# Fitting a Minibinder to a Phage Tail Protein

## The starting interface

The starting design is a 67-residue minibinder that rests its third and fourth helices against a phage tail protein. Every structure and every effect on binding described here is computed, not measured.

Target: MLTINTNGKVLELKFGLGELNAVDKALGLEIEKINLGEGFEMLVPKLQTANPLALAKIIPALTLNQPGRPKTEDEVLEVLKAVKEQFGSLQAFCDAVLNEMKHHFLTQDLVKDIEVTVPTQTTVQ

Starting design: DSEAFDKYYELFLSKDGYNEELFAALKAKGMPDDDVYQLLNAAFQAKKNDSDEDKKSLKFLIKIFLD

Co-folded model of the target and the binder:
Amino acid sequence: MLTINTNGKVLELKFGLGELNAVDKALGLEIEKINLGEGFEMLVPKLQTANPLALAKIIPALTLNQPGRPKTEDEVLEVLKAVKEQFGSLQAFCDAVLNEMKHHFLTQDLVKDIEVTVPTQTTVQ
Amino acid sequence: DSEAFDKYYELFLSKDGYNEELFAALKAKGMPDDDVYQLLNAAFQAKKNDSDEDKKSLKFLIKIFLD
């Protein structure tokens, strides 16, 4: 289970059909407001490069039906700041997501041949 | 602060590639190495490709790291 702590709330990243369909739409090629698909196939490459614009689409998709889901660019920016603080960097968060995908039925084959270093989350009180 | 943002944005676009002075200045602000490298690479890509997408990525990272 992979979670983001933001504004006193916990957002769980989920990898069900609904969430992955949202990823496919958010990362899909769009020409003249027509989505041509292939967005789901871009999930792994975008995570490997820690693309910040892609993360701004991926996080809302993987948290689709949760209270506290970021809905605006400003809310997404605040979540990304929280992610950087929680994981140390955007790359470290992306590595954690890639590793979590190994444990989910619908994404495990996308990442089974990818070697990922799981970052240790630092919690300081 | 949008004025500070505009100054950072113009500074990043004005430097050629990796710049040792800019790296040192960002480290002096307390930025981790990984954040500095990501920010400088985004600036390099925005200049190299001269694309709206890469410029938007740079602006987004400035807001995340320096705001």

Target residues are always identified as such, and all others belong to the binder. On helix 4, Lys56 and Ser57 lie against target Leu53, and Leu61 against target Pro52. Phe60 spreads across target Pro52, Leu53, Ala56, Glu73, Leu77 and Leu80. Further along, Lys63 meets target Leu77, Ile64 meets target Leu77 and Leu80, and Phe65 meets target Lys84. On helix 3, Asp35 forms a salt bridge with target Lys84, and Gln38 hydrogen-bonds to the backbone of target Ala50.

Each mutant is built from the running best, initially this design, and compared with it.

## Helices 3 and 4

Is the combination of Gln38Ile, Glu53Leu and Ser57His harmful or helpful?

Prediction: Harmful, apparently. The mutant has no reliable placement on the target and is set aside. Isoleucine cannot make Gln38's hydrogen bond to target Ala50. Histidine adds bulk where Ser57 meets target Leu53, a residue Glu53 only grazes. Lost bonding or crowding could be responsible.

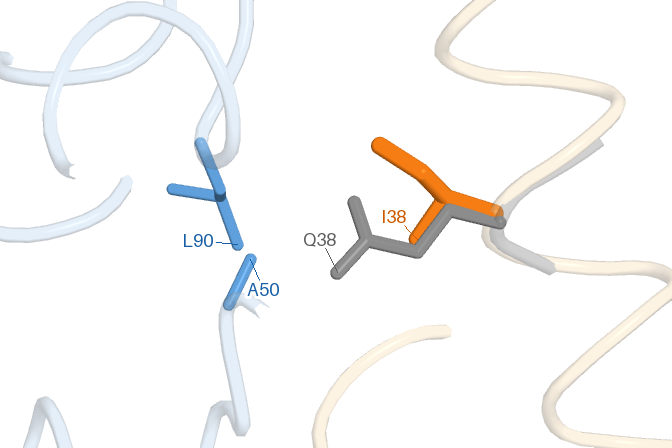
Gln38Ile is overlaid on the earlier pose near target Ala50 and Leu90, with the old side chain gray, the new one orange and target residues blue. Here and below, any dashes link polar atoms that lie close in one sampled model; some don't hold up in repeat predictions, and the text doesn't count them.

Say we engineer Ser57Arg, Leu61Phe and Lys63Leu into the binder. Gain, loss, or no real change in predicted binding?

Prediction: Loss. The pose becomes uncertain, and the starting design stays. The original residues touch target Leu53, Pro52 and Leu77, respectively. Arginine and phenylalanine may need too much room, while leucine removes a charge at 63, but these effects cannot be separated.

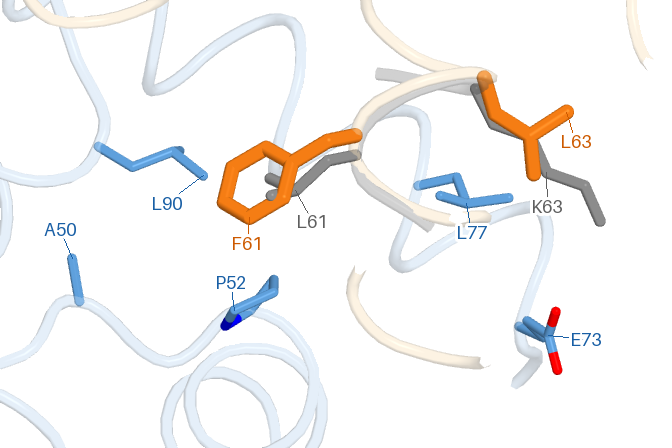
Lys63Leu and Leu61Phe are overlaid on the earlier pose near target Pro52, Glu73 and Leu77.

Will Ala4Val, Phe60Leu and Lys63Arg let the binder engage the target more strongly?

Prediction: Yes, more strongly, and this becomes the running best. Leu60 keeps target Pro52, Leu53 and Leu80 while giving up target Ala56, Glu73 and Leu77. Arg63 still lies on target Leu77, Ile64 trades that residue for target Lys84, and position 4 stays out of contact. A smaller hydrophobic residue at 60 may seat the helix better, though no edit is tested alone here.

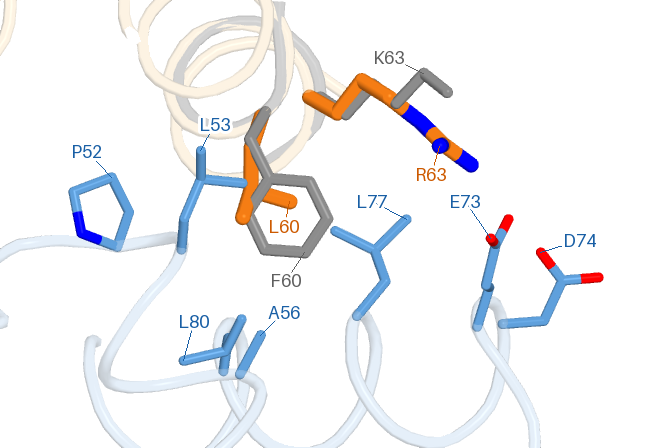
Phe60Leu and Lys63Arg are shown with target Pro52, Leu53, Leu77 and Leu80.

Is Gln38Leu on its own harmful or helpful?

Prediction: Harmful, apparently, and by a wide margin. No dependable pose remains, and the edit is not kept. Leucine has no amide to bond with the backbone of target Ala50. In this sequence, whatever hydrophobic contact it offers seems not to repay that loss.

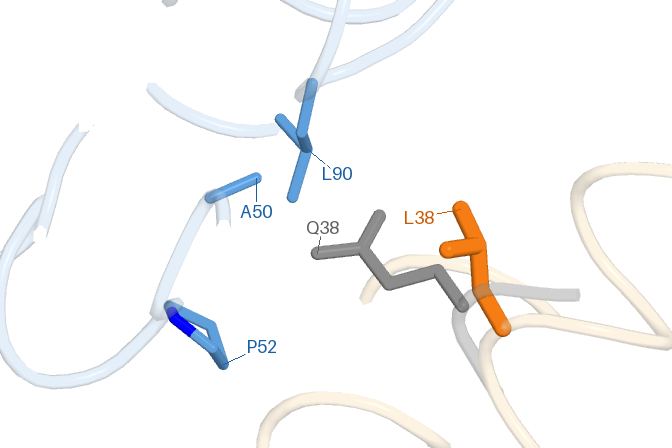
Gln38Leu is overlaid on the earlier pose near target Ala50, Pro52 and Leu90.

Say we engineer Ile64Phe into the binder. Gain, loss, or no real change?

Prediction: A large loss, so isoleucine stays. Ile64 nestles against target Leu80, Lys81 and Lys84, whose lysines offer greasy stems as well as charged tips. Phenylalanine is hydrophobic too, yet the complex is no longer clearly defined. The site probably selects for shape as well as hydrophobicity.

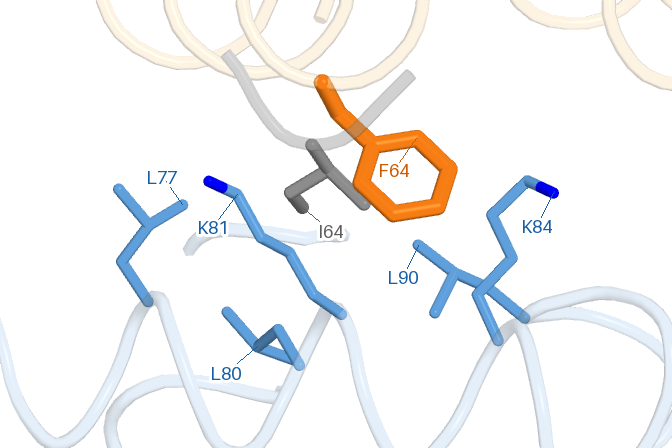
Ile64Phe is overlaid on the earlier pose among target Leu80, Lys81 and Lys84.

Will Asp35Val, Ser57Asn, Leu60Ile and Ile64Val let the binder engage the target more strongly?

Prediction: No, far less strongly. The mutant finds no convincing position and is dropped. Valine at 35 cannot form the salt bridge to target Lys84. The other edits enlarge the residue beside target Leu53 and reshape both residues touching target Leu80. Several disruptions may add up.

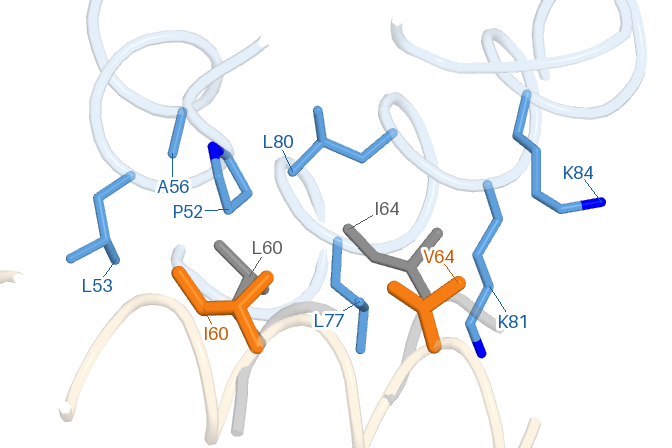
Ile64Val and Leu60Ile are overlaid on the earlier pose near target Pro52, Leu53, Leu80 and Lys84.

## The surface around target Ala50 and Leu53

Is the combination of Gln38Leu, Ser51Thr and Lys56Glu harmful or helpful?

Prediction: Helpful, apparently, and all three edits are carried forward. Leu38 replaces the hydrogen bond with nonpolar contact against target Ala50 and Leu90. Glu56 touches target Leu53 as lysine did, and position 51 makes no steady contact. Asp35 loses its salt bridge but joins Pro32 against target Ser89, while Asp34 reaches target Gln91.

Gln38Leu alone gave a large predicted loss, so its value depends on one or both companions. The charge reversal at 56 might favor this arrangement, but their own contacts do not show how they help.

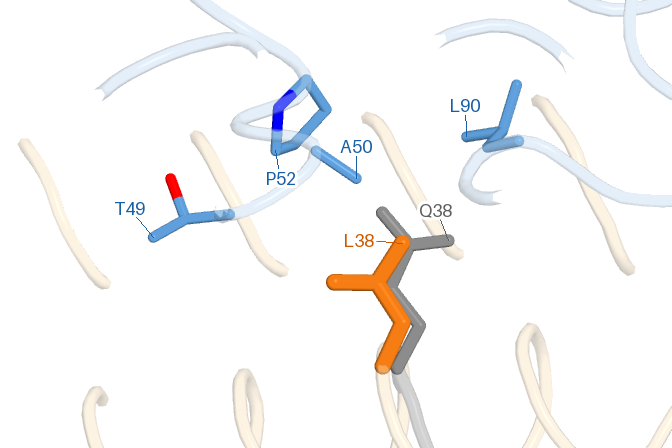
Gln38Leu is shown with target Thr49, Ala50, Pro52 and Leu90.

Say we engineer Glu3Ile, Phe5Arg, Ser57Lys and Ile62Glu into the binder. Gain, loss, or no real change?

Prediction: A large loss. The pose is unresolved, and the running best stands. Of the replaced residues, only Ser57 steadily touches the target, at Leu53, where lysine may be too long. Putting charges in place of hydrophobic Phe5 and Ile62 could also unsettle the binder's own fold.

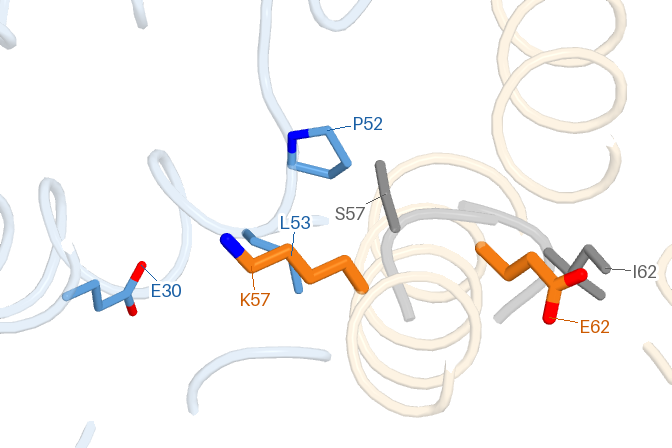
Ser57Lys and Ile62Glu are overlaid on the earlier pose near target Glu30, Pro52 and Leu53.

## The C-terminal helix and its surroundings

Will Phe12Leu, Gly17Pro, Tyr37Lys and Asp67Glu let the binder engage the target more strongly?

Prediction: Yes, more strongly, making this the running best. Positions 12, 17 and 37 have no lasting target contact before or after. Asp67 has a salt bridge to target Lys81, whereas Glu67 merely brushes it. The contacts do not explain the gain, though proline might help by stiffening its loop.

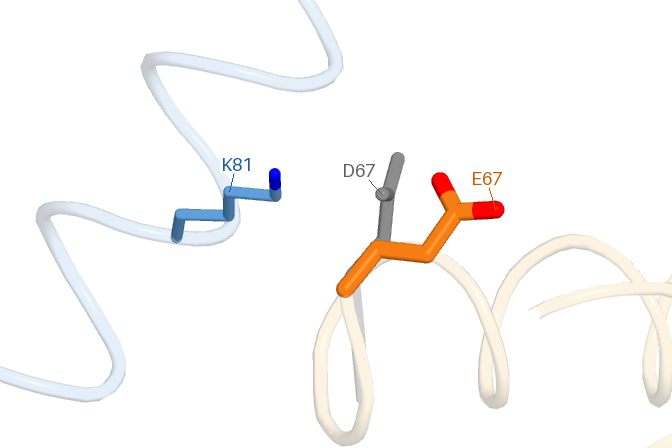
Asp67Glu is shown with target Lys81.

Is the combination of Glu53Gly, Ser57Ile and Leu61Phe harmful or helpful?

Prediction: Very harmful, apparently. The mutant cannot be placed with any certainty and is discarded. Glycine tends to weaken helices, and the other edits add bulk where Ser57 and Leu61 meet target Leu53 and Pro52. Extra hydrophobic surface may be of little use without room for it.

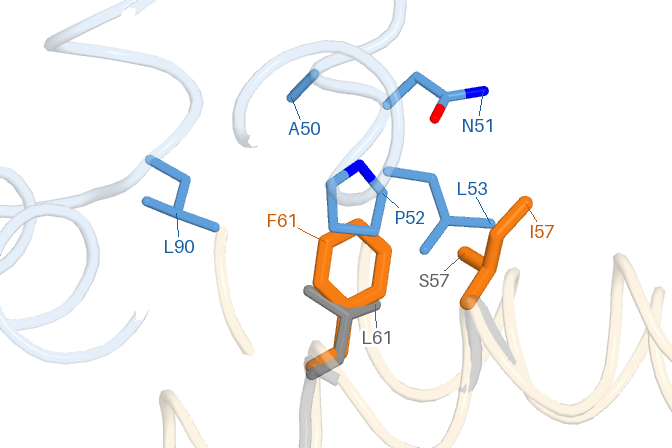
Ser57Ile and Leu61Phe are overlaid on the earlier pose near target Pro52 and Leu53.

Say we engineer Gly30Ser, Asp35Ile and Ile64Glu into the binder. Gain, loss, or no real change?

Prediction: A large loss, with no trustworthy pose, so none is kept. Gly30 is out of contact, but Asp35 now hydrogen-bonds to the backbone of target Leu90, which an isoleucine side chain cannot do. Ile64 covers target Leu80 and Lys84. Glutamate there might attract the lysine, but it would also put a charge against leucine.

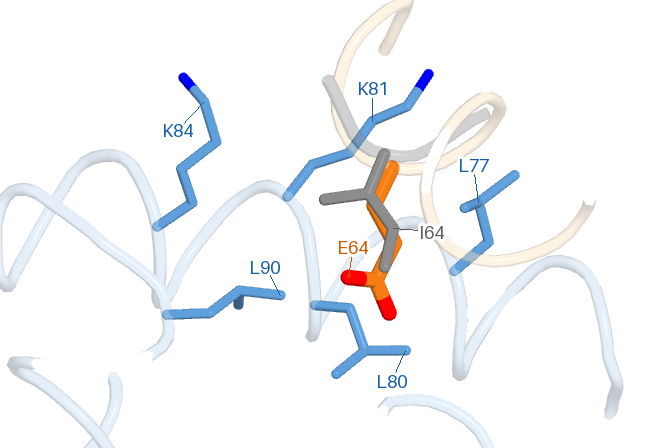
Ile64Glu is overlaid on the earlier pose among target Leu80, Lys81 and Lys84.

Will Pro32Arg, Leu38Ala, Ile64Leu and Phe65Tyr let the binder engage the target more strongly?

Prediction: No, far less strongly. The placement is doubtful, and the running best holds. Alanine shortens the side chain covering target Ala50 and Leu90, and tyrosine adds a hydroxyl to the ring against target Lys84 and Leu90. Both could spoil nonpolar packing, but so might the new branching at 64 or the long arginine beside target Ser89.

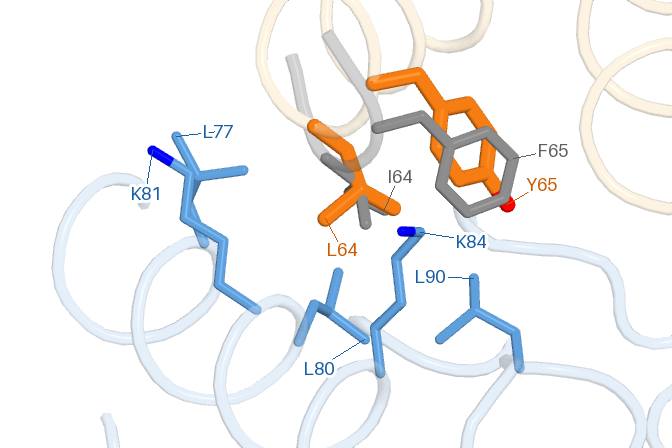
Ile64Leu and Phe65Tyr are shown with target Leu80, Lys84 and Leu90.

Is Leu60Tyr harmful or helpful?

Prediction: Harmful, apparently, so leucine stays. Tyrosine keeps target Pro52, Leu53 and Leu80 and extends to target Ala56 and Leu77. Arg63 even gains a salt bridge with target Glu73, although Glu56 leaves target Leu53. As perhaps with the original phenylalanine, a ring may reach further while seating the helix less well.

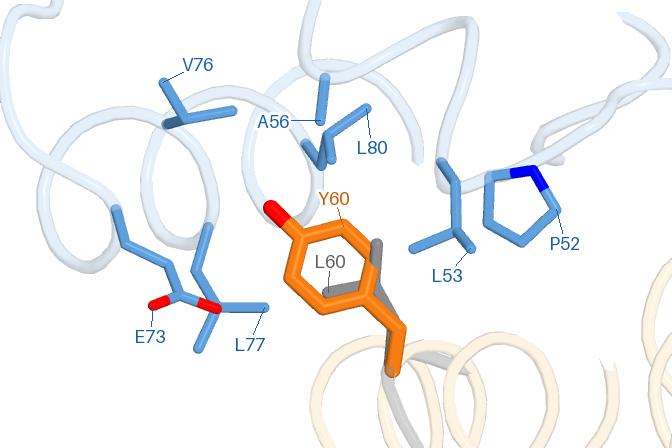
Leu60Tyr is shown with target Pro52, Leu53, Ala56, Leu77 and Leu80.

## The loops and neighboring contacts

Say we engineer Pro32Ser into the binder. Gain, loss, or no real change?

Prediction: Gain, and serine joins the running best. Pro32 presses against target Ser89, while Ser32 only skims target Gly88 and Ser89. Tighter contact therefore does not explain the result. A small, polar, more flexible residue may let the two loops settle together more easily.

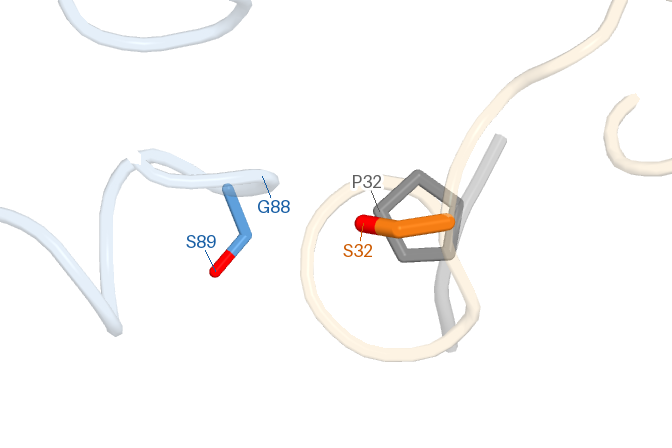
Pro32Ser is shown with target Gly88 and Ser89.

Will Asp34Ser, Asp35Thr and Glu67Gln let the binder engage the target more strongly?

Prediction: No, far less strongly. No clear pose emerges, and the edits are dropped. Each removes a negative charge. Asp34 lightly touches target Ser89 and Gln91, and Glu67 grazes target Lys81. Asp35 is the likeliest source of the loss, since threonine may not reproduce its bond to the backbone of target Leu90, but it is not tested alone.

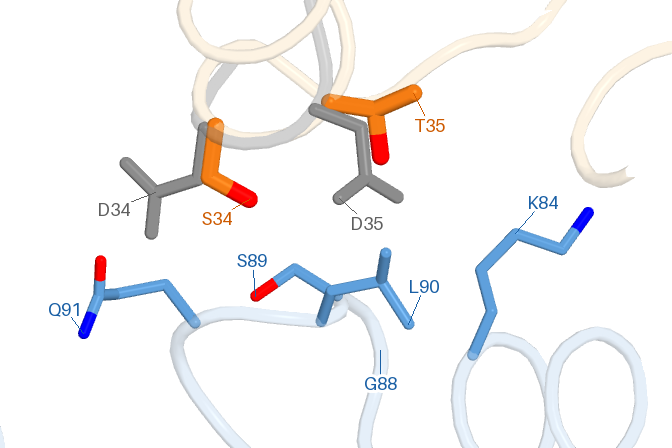
Asp35Thr and Asp34Ser are overlaid on the earlier pose near target Ser89, Leu90 and Gln91.

Is the combination of Asp1Ser, Met31Leu and Glu67Asp harmful or helpful?

Prediction: Helpful, apparently, and the running best takes all three. Position 1 stays clear of the target, Leu31 gains a light touch on target Lys84, and Asp67 makes a backbone hydrogen bond to target Lys81. Either new contact could contribute. Since the reverse edit at 67 also appeared in a predicted gain, aspartate cannot simply be credited.

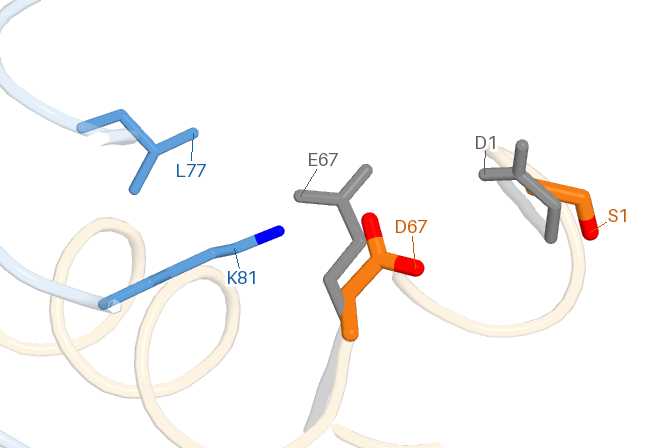
Glu67Asp and Asp1Ser are shown with target Leu77 and Lys81.

Say we engineer Leu31Phe, Glu53Asp and Phe65Leu into the binder. Gain, loss, or no real change?

Prediction: A large loss. The binding geometry is uncertain, and the mutant is not kept. Leucine at 65 may leave a gap against target Lys84 and Leu90, while a ring at 31 may crowd the same lysine. Glu53 is marginal to the interface, but aspartate there is less favorable for a helix.

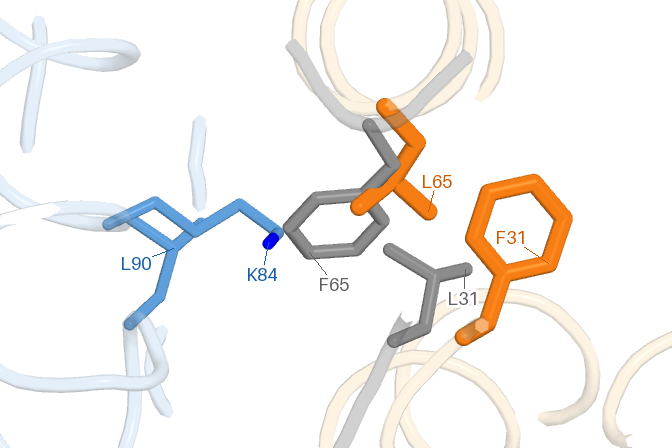
Phe65Leu and Leu31Phe are shown with target Lys84 and Leu90.

Will Ser32Val, Asp34Pro, Leu38Phe and Glu53Asp let the binder engage the target more strongly?

Prediction: No, far less strongly. Without a credible pose, this mutant is also set aside. Phenylalanine may overfill the space Leu38 occupies against target Ala50 and Leu90. Valine and proline remove polar groups beside target Ser89 and restrict the backbone, while aspartate may weaken helix 4. The cause remains open.

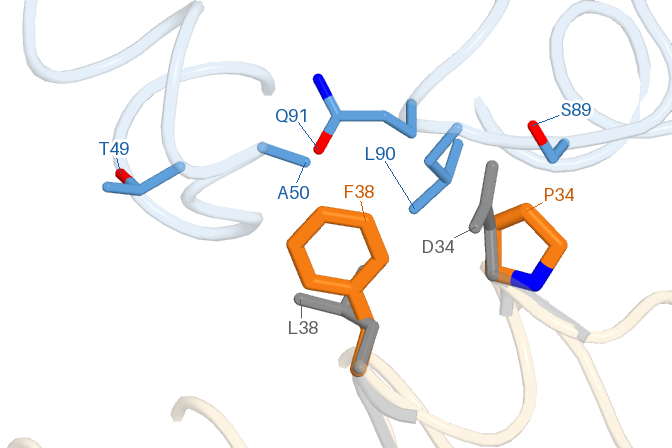
Leu38Phe and Asp34Pro are overlaid on the earlier pose near target Ala50, Ser89, Leu90 and Gln91.

Is Asp67Thr harmful or helpful?

Prediction: Neither, apparently, and the running best keeps aspartate. Threonine preserves the backbone hydrogen bond to target Lys81. Because that bond survives the swap, a negative side chain seems unnecessary here.

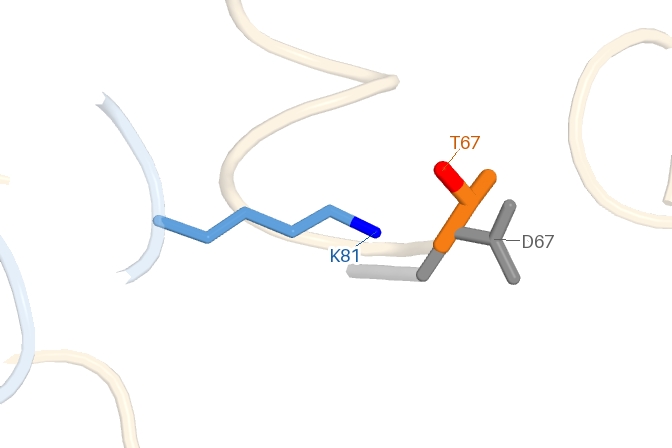
Asp67Thr is shown with target Lys81.

## The whole complex

The overall best is the mutant that introduced Asp1Ser, Met31Leu and Glu67Asp. It has a confidently modelled interface and is predicted to bind far better than the starting design. It also carries Ala4Val, Phe12Leu, Gly17Pro, Pro32Ser, Tyr37Lys, Gln38Leu, Ser51Thr, Lys56Glu, Phe60Leu and Lys63Arg.

Final design: SSEVFDKYYELLLSKDPYNEELFAALKAKGLSDDDVKLLLNAAFQAKKNDTDEDKESLKLLIRIFLD

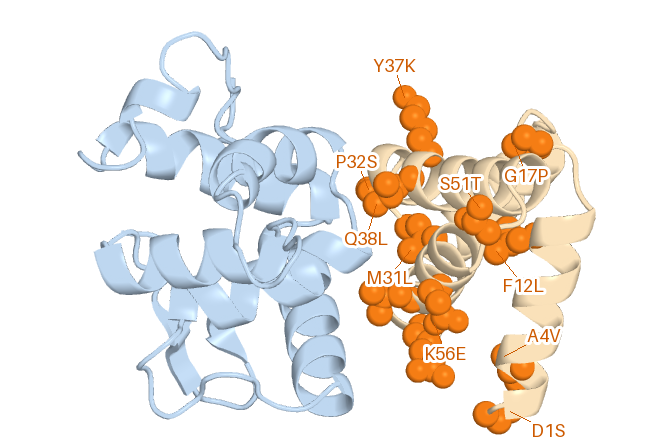
The final complex shows the target in pale blue and the binder in pale orange, with side chains that differ from the start as orange spheres.

## What this target wants

The predictions favor a closely fitted hydrophobic face on helix 4: Leu60 against target Pro52, Leu53 and Leu80, Leu61 against target Pro52, Ile64 against target Leu80 and Lys81, and Phe65 against target Lys84 and Leu90. Alongside them, Glu56 and small Ser57 meet target Leu53, and Arg63 lies on target Leu77.

On helix 3, they favor Asp35 bonding to the backbone of target Leu90, and Leu38 covering target Ala50 and Leu90, though leucine is favored only when accompanied by Thr51 and Glu56. In the loops, serine is preferred to proline at 32, and position 67 accepts aspartate or threonine.

The clearest things to avoid are tyrosine at 60 and phenylalanine at 64, each unfavorable on its own. Larger residues at 57 or 61 and replacements for Asp35 or Phe65 also accompany predicted losses, but always alongside other edits, so those warnings are less certain. Overall, the predictions favor side chains that fit the available space over those that reach furthest across the target.